# Mutating an antibody against a TIGR02647 family protein

The target is a TIGR02647 family protein from Methylophaga sp., or possibly one domain of it. The binder is an antibody Fv with a heavy chain (HC) and a light chain (LC), each numbered sequentially.

Target sequence: MQQQKIDQIEVLLQFDPSNTLQGIKIHHSTARDGLVEAAQQLFNNGLITQPDGGYLTDLGHETAEHLHTAIQLMSPAN

Starting antibody: VH: QVQLQQSRAELARPGASVKMSCKASGYTLTVELIQWVKQRPGQALEWIGYIFIGPGSIKNNQKFKDKATLTADKSSSTAYMQLSSLTSDDSAVYYCARIQIKYGYWGQGTTLTVSS VL: DIVLTQSPAILSVTPGDSVSLSCRASQSIKEHIHWYQQRSHESPRLLITYANIQASGIPSRFSGNGSGTDFTLNINSVETEDFGMYFCQQQAQLPKTFGGGTKLEIK

The two are predicted to dock like this:
């Protein structure tokens, strides 16, 4: 899996998929460059509403739900 | 550039079913979600649901759960909606739409008339 | 379901007037609102997304503001092509819901 995709997943996992009113912001001053670029890519592809975060779109929400489910399924019981 | 072409007007009897289509064409790299909307004459829009064509995920308005069935054909970039057990309340224009942050594409609508 | 209440139901204006259309949500939806125009016998047309983001190809005379429960669509200097119906839509909670609409008509 390419690092760019890993970084995009990391950004998407910062959202709470059960709360569509929650937004995030990736701060250029404190975030590593990989996350800043990943947020831009997610915005360009229509998964988040602003280049530095904002809200999940419908596509972003569906994607984040699948990612959270995948992580949960890979976790040990308990 | 992106176009959503909907199937032609339908005339049906009460109790029948109809299946309408929405074909995406033109240049697009991001046609991912097709939404369906109902509008009865002189009425506001009602959201029926959407289908995520890639993974095939569906979200439905519970009001339409037993009325509308959403499917898609990935190879032809076509979304379908089947309406079952038709009544006069189903007479409306049905739109498909692809709405994403700065842009929205709407089909021309498919008119369904359920005549008694 | 989140109810959107639009007011006024009908707004009669002369071309050149500036107007504001209201949409109120039954609970907070933050900025999760879209605005559409629908001219007679046409498909809806996206105007504003997420309360204040202008859609591609939409004239600058259209703008949106608000957050929480109270939202406004502004049309600065109405043109003859602007007459028709205007709907708000929320997407903060499924099912997505629309307001009842405001008809903008020539005085």
């Amino acid at each position: 899996m390419q690092q760019q995709k890993i970084d995009q997943i990391e950004v998407l996992l910062q959202f709470d998929p059960s709360n569509t009113l929650q937004g995030i912001k990736i701060h250029h001053s404190t975030a590593r460059d990989g996350l800043v670029e990943a947020a831009q890519q997610l915005f360009n592809n229509g998964l988040i509403t602003q280049p530095d975060g904002g809200y999940l779109t419908d596509l972003g929400h569906e994607t984040a739900e699948h990612l959270h489910t995948a992580i949960q399924l890979m976790s040990p019981a308990n | 550039q992106v176009q959503l072409q909907q199937s032609r007007a339908e005339l049906a009897r009460p109790g029948a079913s109809v299946k309408m289509s929405c074909k995406a064409s033109g240049y697009t790299l991001t046609v991912e979600l097709i939404q369906w909307v109902k509008q009865r004459p002189g009425q506001a829009l009602e959201w029926i649901g959407y289908i995520f064509i890639g993974p095939g995920s569906i979200k439905n308005n519970q009001k339409f759960k037993d009325k509308a069935t959403l499917t898609a054909d990935k190879s032809s970039s076509t979304a379908y909606m089947q309406l079952s057990s038709l009544t006069s309340d189903d007479s409306a224009v049905y739109y498909c739409a692809r709405i994403q942050i700065k842009y929205g594409y709407w089909g021309q609508g498919t008119t369904l008339t359920v005549s008694s | 379901d989140i109810v959107l209440t639009q007011s006024p139901a009908i707004l009669s204006v002369t071309p050149g007037d500036s107007v504001s259309l209201s949409c109120r949500a039954s609970q907070s939806i933050k900025e999760h609102i879209h605005w559409y125009q629908q001219r007679s016998h046409e498909s809806p047309r996206l105007l504003i997304t997420y309360a204040n983001i202008q859609a591609s190809g939409i004239p600058s005379r259209f703008s949106g503001n608000g957050s929480g429960t109270d939202f406004t669509l502004n049309i600065n200097s109405v043109e003859t092509e602007d007459f028709g119906m205007y709907f708000c839509q929320q997407q903060a909670q499924l099912p997505k819901t629309f307001g009842g609409g405001t008809k903008l008509e020539i005085k």

The target site combines loop residues, including Thr20, Leu21, Thr49, Tyr55 and Thr57, with a helical face carrying Asp58, Leu59, Glu62, Glu65 and His66.

Every structure and binding outcome here is computed, not measured. Each step is compared with the parent sequence, the best design so far, and only improvements carry forward.

## Step 1: HC Phe52Glu + LC Ala92Leu

Is this pair predicted to weaken binding?

Result: Yes. The variant has no reliable pose. In the parent, HC Phe52 rests against target Leu59 and Glu62, and the LC Ala92 backbone hydrogen-bonds to target Thr20. Charge repulsion at Glu62, crowding near Thr20, or both could be responsible.

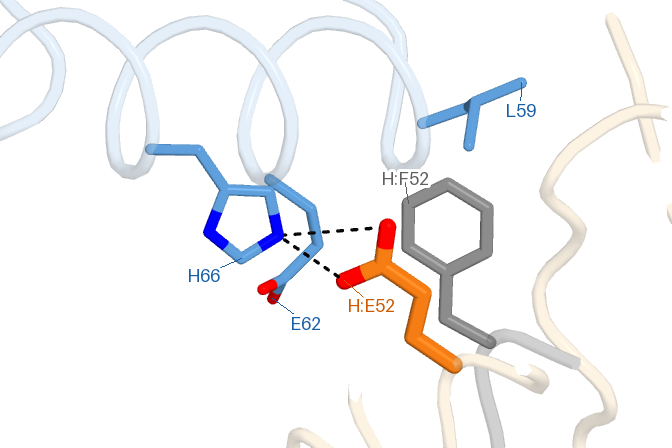
HC Phe52Glu near target Leu59, Glu62 and His66, with the old side chain gray, the new one orange and target residues blue. In every panel, a dashed line is a polar contact in that particular model; a bond that most other predictions lack is treated as absent in the text.

## Step 2: HC Ser57Gly + LC Tyr50Lys

Is this change neutral for predicted binding?

Result: No, it is highly detrimental, and the model cannot place the antibody confidently. HC Ser57 only grazes target Glu62 and His66, while LC Tyr50 lies against target Thr49. Losing that ring is a plausible cause, though glycine may also loosen the HC loop.

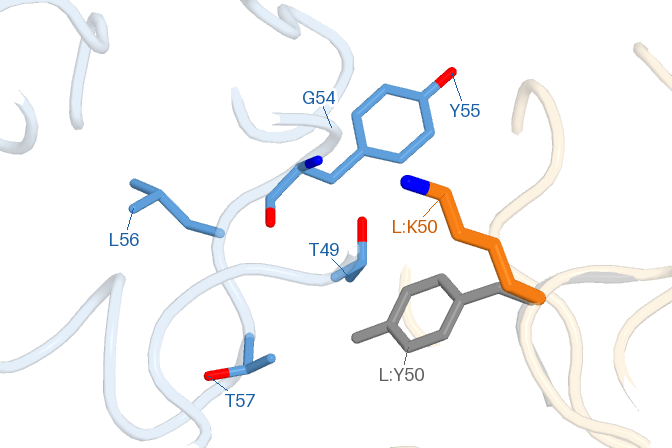
LC Tyr50Lys overlaid on the parent's pose, near target Thr49, Tyr55 and Thr57.

## Step 3: HC Tyr50Phe + LC Tyr50His

True or false: this variant is predicted to bind less tightly than the parent.

Result: True, by a wide margin, with no dependable pose. Phenylalanine lacks the hydroxyl that HC Tyr50 offers target Glu62, and histidine gives target Thr49 a smaller, more polar ring. Either loss could matter.

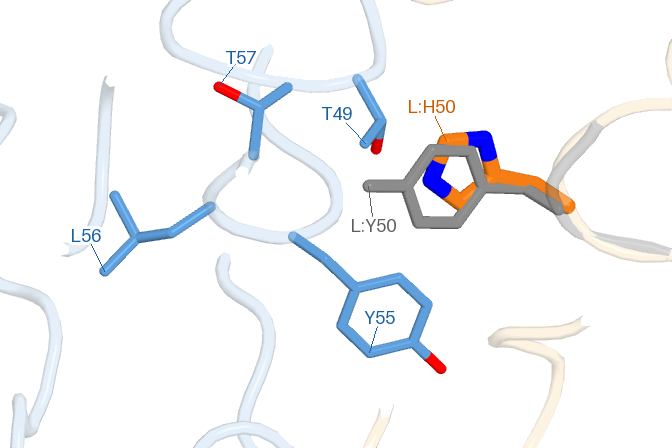
LC Tyr50His overlaid on the parent's pose, near target Thr49, Tyr55 and Thr57.

## Step 4: HC Pro55Phe + LC Asn52Ser

Would this variant be preferred over the parent for engaging the target?

Result: Yes, it is predicted to bind better and becomes the parent. Neither old residue contacts the target steadily. HC Phe55 now brushes target His66, while LC Ser52 stays out of contact. So light a touch does not clearly explain the gain.

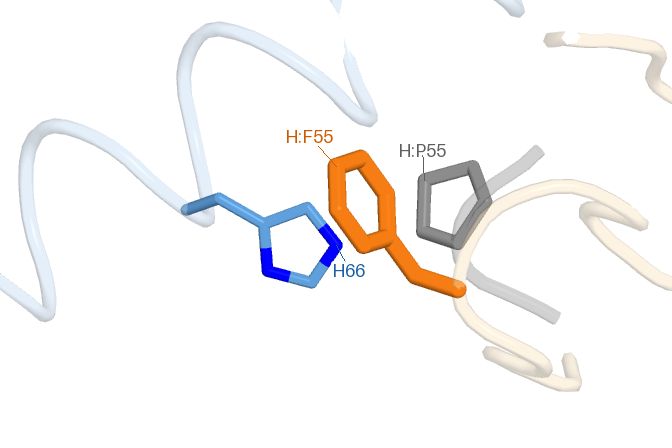
HC Pro55Phe beside target His66.

## Step 5: HC Phe55Arg

Does this mutation weaken modelled binding?

Result: Yes. Arginine packs against target His66 and hydrogen-bonds to it, and HC Val31 and Ser57 gain contacts. However, target Glu62 loses its bonds to HC Tyr50 and Lys59, and target Leu59 loses HC Leu33. The new contacts apparently fail to repay those losses.

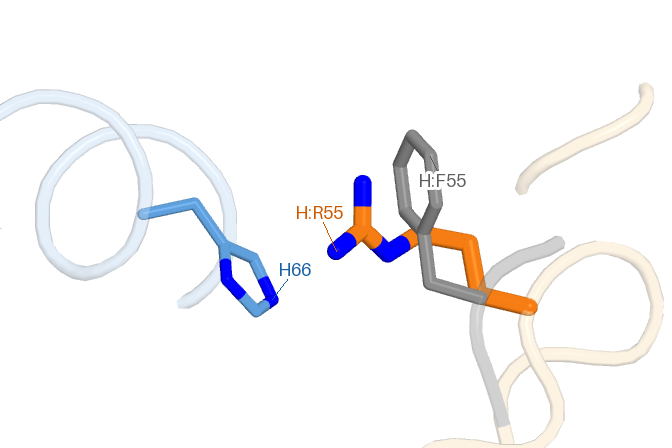
HC Phe55Arg beside target His66.

## Step 6: LC His32Val + LC Ala92Trp

Is this pair expected to be neutral for binding?

Result: No, it is very damaging, and the pose becomes uncertain. In the parent, both residues hydrogen-bond to target Thr20, and His32 also meets target Leu21 and Tyr55. Valine's side chain cannot hydrogen-bond, and tryptophan may be too bulky.

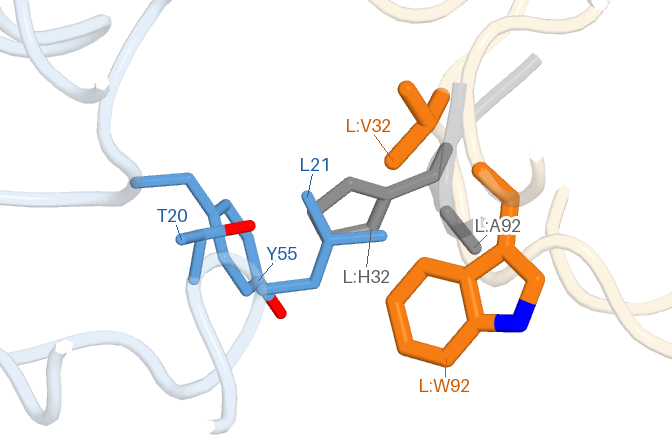
LC His32Val + LC Ala92Trp near target Thr20, Leu21 and Tyr55.

## Step 7: HC Leu29Phe + HC Ile101Leu

True or false: this variant binds less tightly than the parent in the model.

Result: False; it is predicted to bind more tightly and becomes the parent. HC Leu101 keeps isoleucine's contacts with target Phe43, Thr49 and Thr57 and adds Gly46. LC Glu31 and Tyr50 also gain packing. Leucine may fit better, although HC position 29, out of contact before and after, could help indirectly.

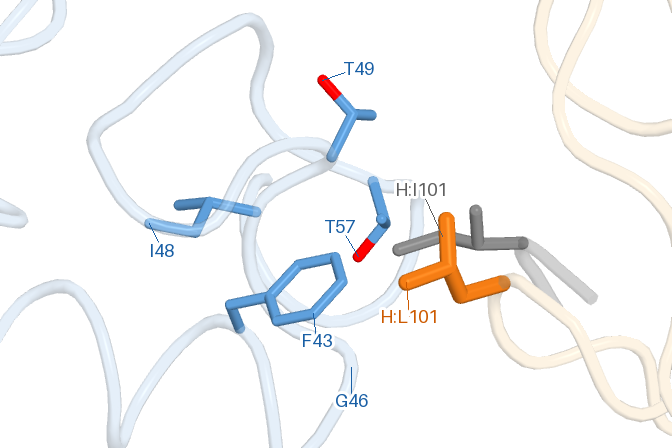
HC Ile101Leu among target Phe43, Gly46, Thr49 and Thr57.

## Step 8: HC Leu33Tyr + LC Ile53Leu

Would the model prefer this variant over the parent?

Result: No, the parent is predicted to bind better. HC Tyr33 keeps target Asp58 but loses Leu59, and LC position 53 loses target Thr49. HC Tyr50 and Phe52 also lose hold of target Glu62 and His66, respectively, suggesting that the larger ring may disturb its neighbors.

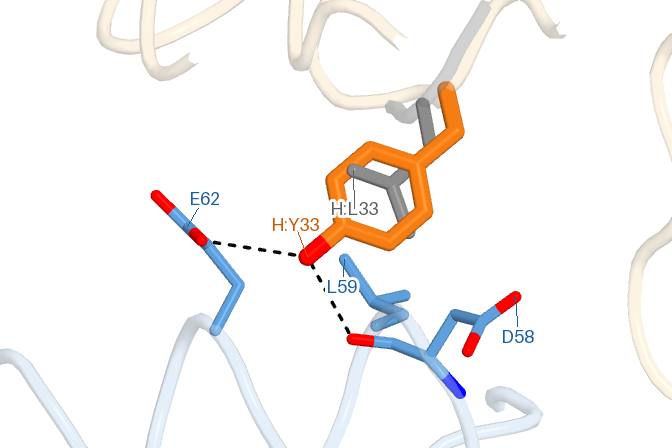
HC Leu33Tyr near target Asp58, Leu59 and Glu62.

## Step 9: LC Ile29Asn + LC Tyr50Pro

Do these mutations make the antibody a weaker predicted binder?

Result: Yes, much weaker, with no trustworthy pose. Proline removes the ring lying against target Thr49 and Thr57 and constrains the backbone. LC Ile29 only skims target Leu21, but a polar replacement might unsettle its loop.

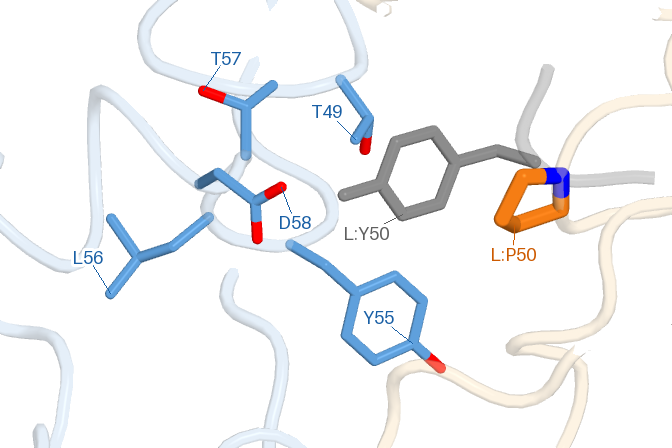
LC Tyr50Pro near target Thr49, Tyr55 and Thr57.

## Step 10: HC Phe52Met + LC Ile53Arg

Is this pair neutral as far as computed binding goes?

Result: Yes, roughly. HC Met52 keeps target Glu62 but gives up Leu59 and His66. LC Arg53 swaps packing against target Thr49 for a hydrogen bond to its backbone and contact with Gln50. These changes, with small shifts elsewhere, may cancel.

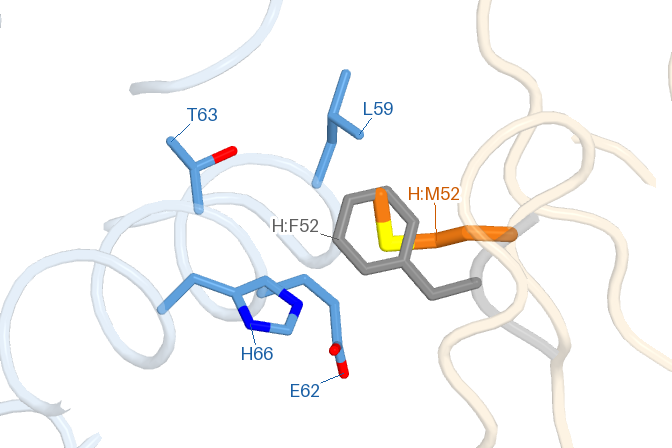
HC Phe52Met near target Leu59, Glu62 and His66.

## Step 11: HC Val31Gly + HC Gln100Asp

True or false: this variant is expected to bind less tightly than the parent.

Result: False; predicted binding is about equal. HC position 31 grazes target Leu59 either way. HC Asp100 loses glutamine's hydrogen bond to the target Asn45 backbone and its contact with Leu59, and packing at target Thr57 also drops. Those contacts appear dispensable here.

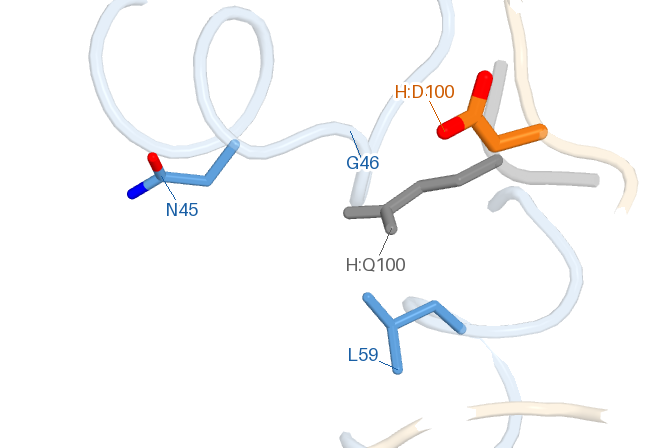
HC Gln100Asp near target Asn45, Gly46 and Leu59.

## Step 12: HC Leu33Asp + HC Phe52Ile

Would this variant be favored over the parent?

Result: No, the parent is predicted to bind far better. HC Asp33 replaces packing against target Asp58 and Leu59 with a negative charge beside Asp58, so repulsion is a likely contributor. HC Ile52 keeps target Leu59 and Glu62, but both it and HC Phe55 lose His66.

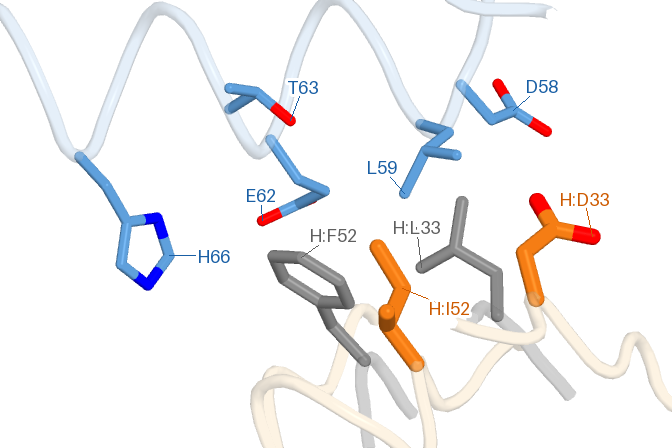
HC Leu33Asp + HC Phe52Ile near target Asp58, Leu59, Glu62 and His66.

## Step 13: HC Val31Ile + HC Leu101Phe

Is this variant predicted to be a weaker binder?

Result: No, it is essentially unchanged. HC Phe101 retains target Phe43, Thr49 and Thr57 but not Gly46, and HC Ile31 loses a faint touch on target Leu59. LC Tyr50 gains target Tyr55 and Leu56. The patch seems to accept several hydrophobic shapes.

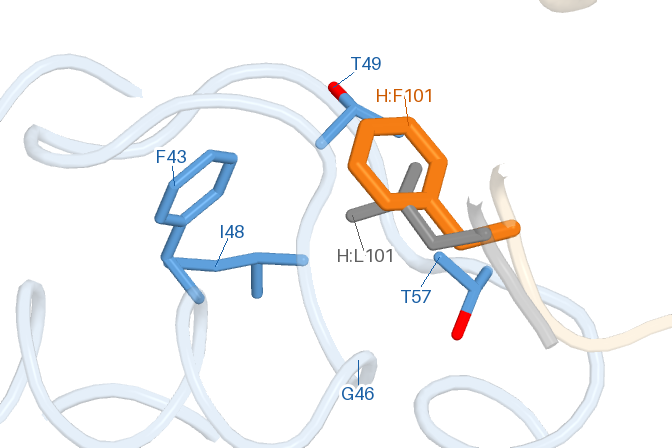
HC Leu101Phe among target Phe43, Gly46, Thr49 and Thr57.

## Step 14: HC Leu33Ile

Is this mutation neutral in the model?

Result: Yes, predicted binding is similar. Isoleucine matches leucine's size and likewise covers target Asp58 and Leu59. HC Leu101 loses target Thr57 at no evident cost.

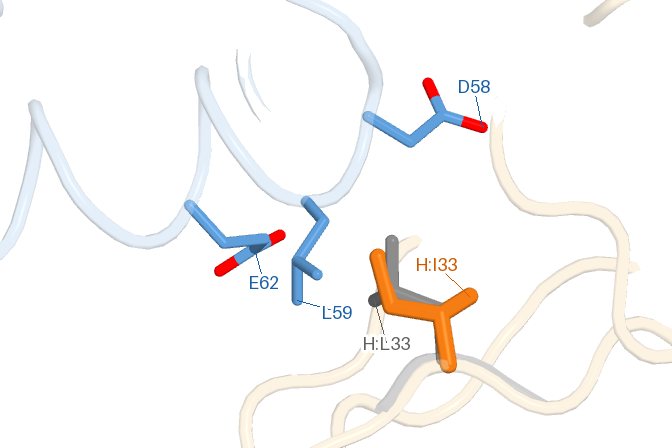
HC Leu33Ile near target Asp58, Leu59 and Glu62.

## Step 15: LC Gln91Ser

True or false: predicted binding is looser than the parent's.

Result: False; it is tighter, and this variant becomes the parent. Glutamine only just reaches target Asp58, and serine makes no steady contact. LC Tyr50 gains packing against target Tyr55, so the shorter side chain may let its neighbors settle.

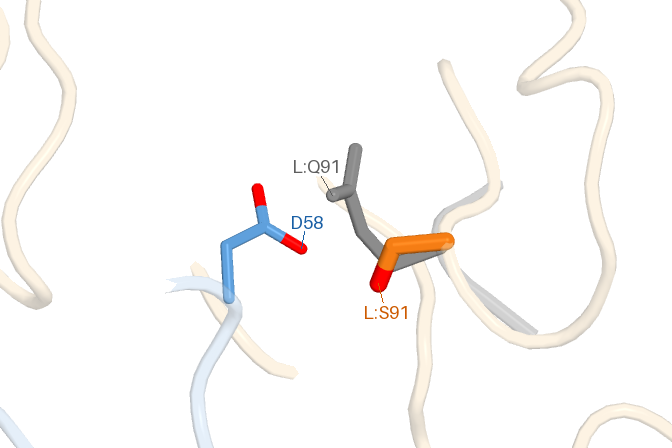
LC Gln91Ser near target Asp58.

## Step 16: LC Ala92Tyr

Would this variant be preferred for engaging the target?

Result: No, modelled binding is far worse. Tyrosine packs against target Leu21, but the backbone hydrogen bond to target Thr20 disappears. LC His32 also loses its bond to Thr20, and LC Lys30 lets go of Leu21. Bulk probably displaces this target loop, consistent with the earlier leucine and tryptophan variants.

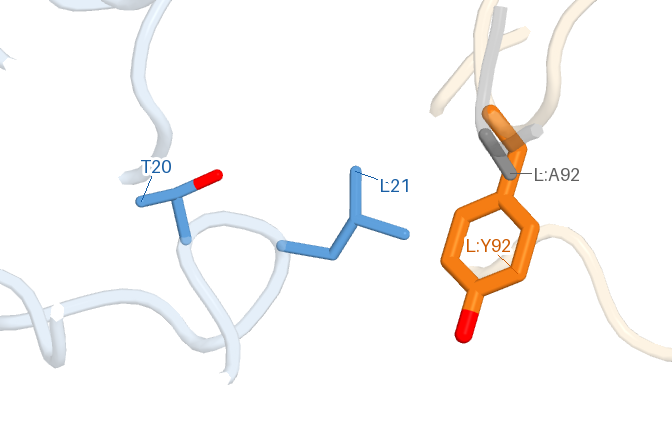
LC Ala92Tyr near target Thr20 and Leu21.

## Step 17: LC Ser91Asn

Does this mutation weaken predicted binding?

Result: No, it stays about level. Asparagine hydrogen-bonds to target Asp58, which serine does not reach. The bond may merely repay the cost of shedding water.

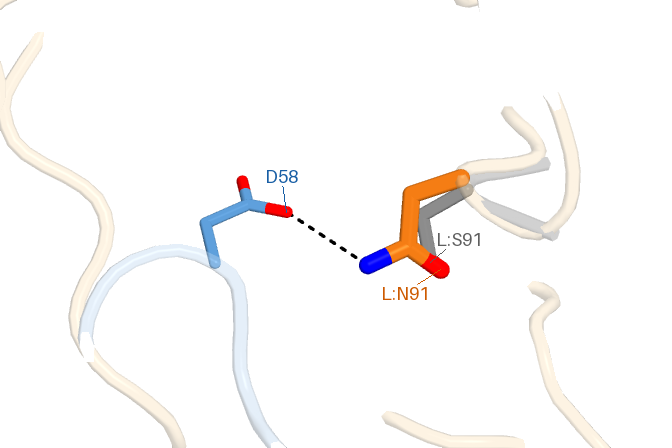
LC Ser91Asn near target Asp58.

## Step 18: HC Phe55Leu

Is this change neutral for computed binding?

Result: Yes, approximately. Leucine packs against target His66 as phenylalanine now does, although LC Tyr50 loses target Tyr55. An aromatic ring seems unnecessary here.

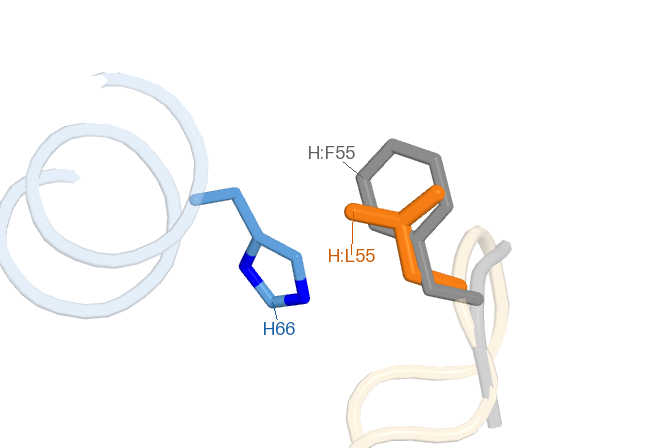
HC Phe55Leu beside target His66.

## The final design

The best design comes from step 15 and carries HC Leu29Phe + HC Pro55Phe + HC Ile101Leu + LC Asn52Ser + LC Gln91Ser. It is predicted to bind far better than the starting antibody, with a confidently modelled interface.

Final sequence: VH: QVQLQQSRAELARPGASVKMSCKASGYTFTVELIQWVKQRPGQALEWIGYIFIGFGSIKNNQKFKDKATLTADKSSSTAYMQLSSLTSDDSAVYYCARIQLKYGYWGQGTTLTVSS VL: DIVLTQSPAILSVTPGDSVSLSCRASQSIKEHIHWYQQRSHESPRLLITYASIQASGIPSRFSGNGSGTDFTLNINSVETEDFGMYFCQQSAQLPKTFGGGTKLEIK

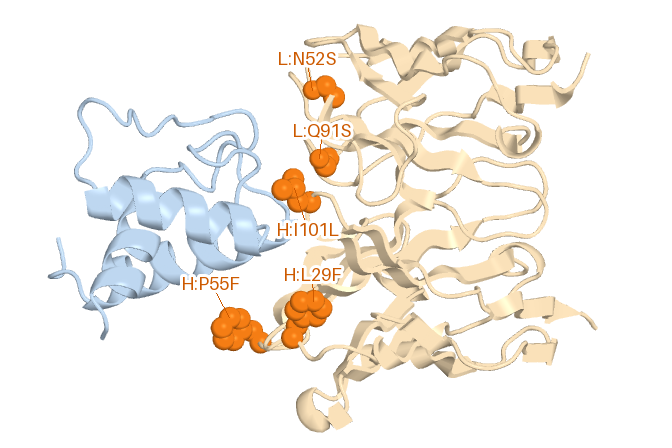
The final complex, with the target pale blue, the antibody pale orange and side chains that differ from the start as orange spheres.

## What this target wants

On the acidic helix, the predictions favor complementary partners: LC Lys96 and HC Gln35 for target Asp58, HC Tyr50 and Lys59 for Glu62, and the same lysine for Glu65. Alongside them, they favor leucine or isoleucine at HC 33, a hydrophobic residue at HC 52, and phenylalanine or leucine at HC 55.

Around target Phe43, Thr49 and Thr57, they favor leucine or phenylalanine at HC 101 and tyrosine at LC 50. At target Thr20 and Leu21, they favor keeping LC Lys30, His32 and the small Ala92, with a short polar residue at LC 91.

The predictions disfavor bulk at LC 92 and arginine at HC 55. Acidic residues at HC 33 or 52, tyrosine at HC 33, and replacements of either Tyr50 or LC His32 also look risky, though these appear only in paired mutations. An added hydrogen bond is no guarantee of better predicted binding, especially when it costs existing contacts.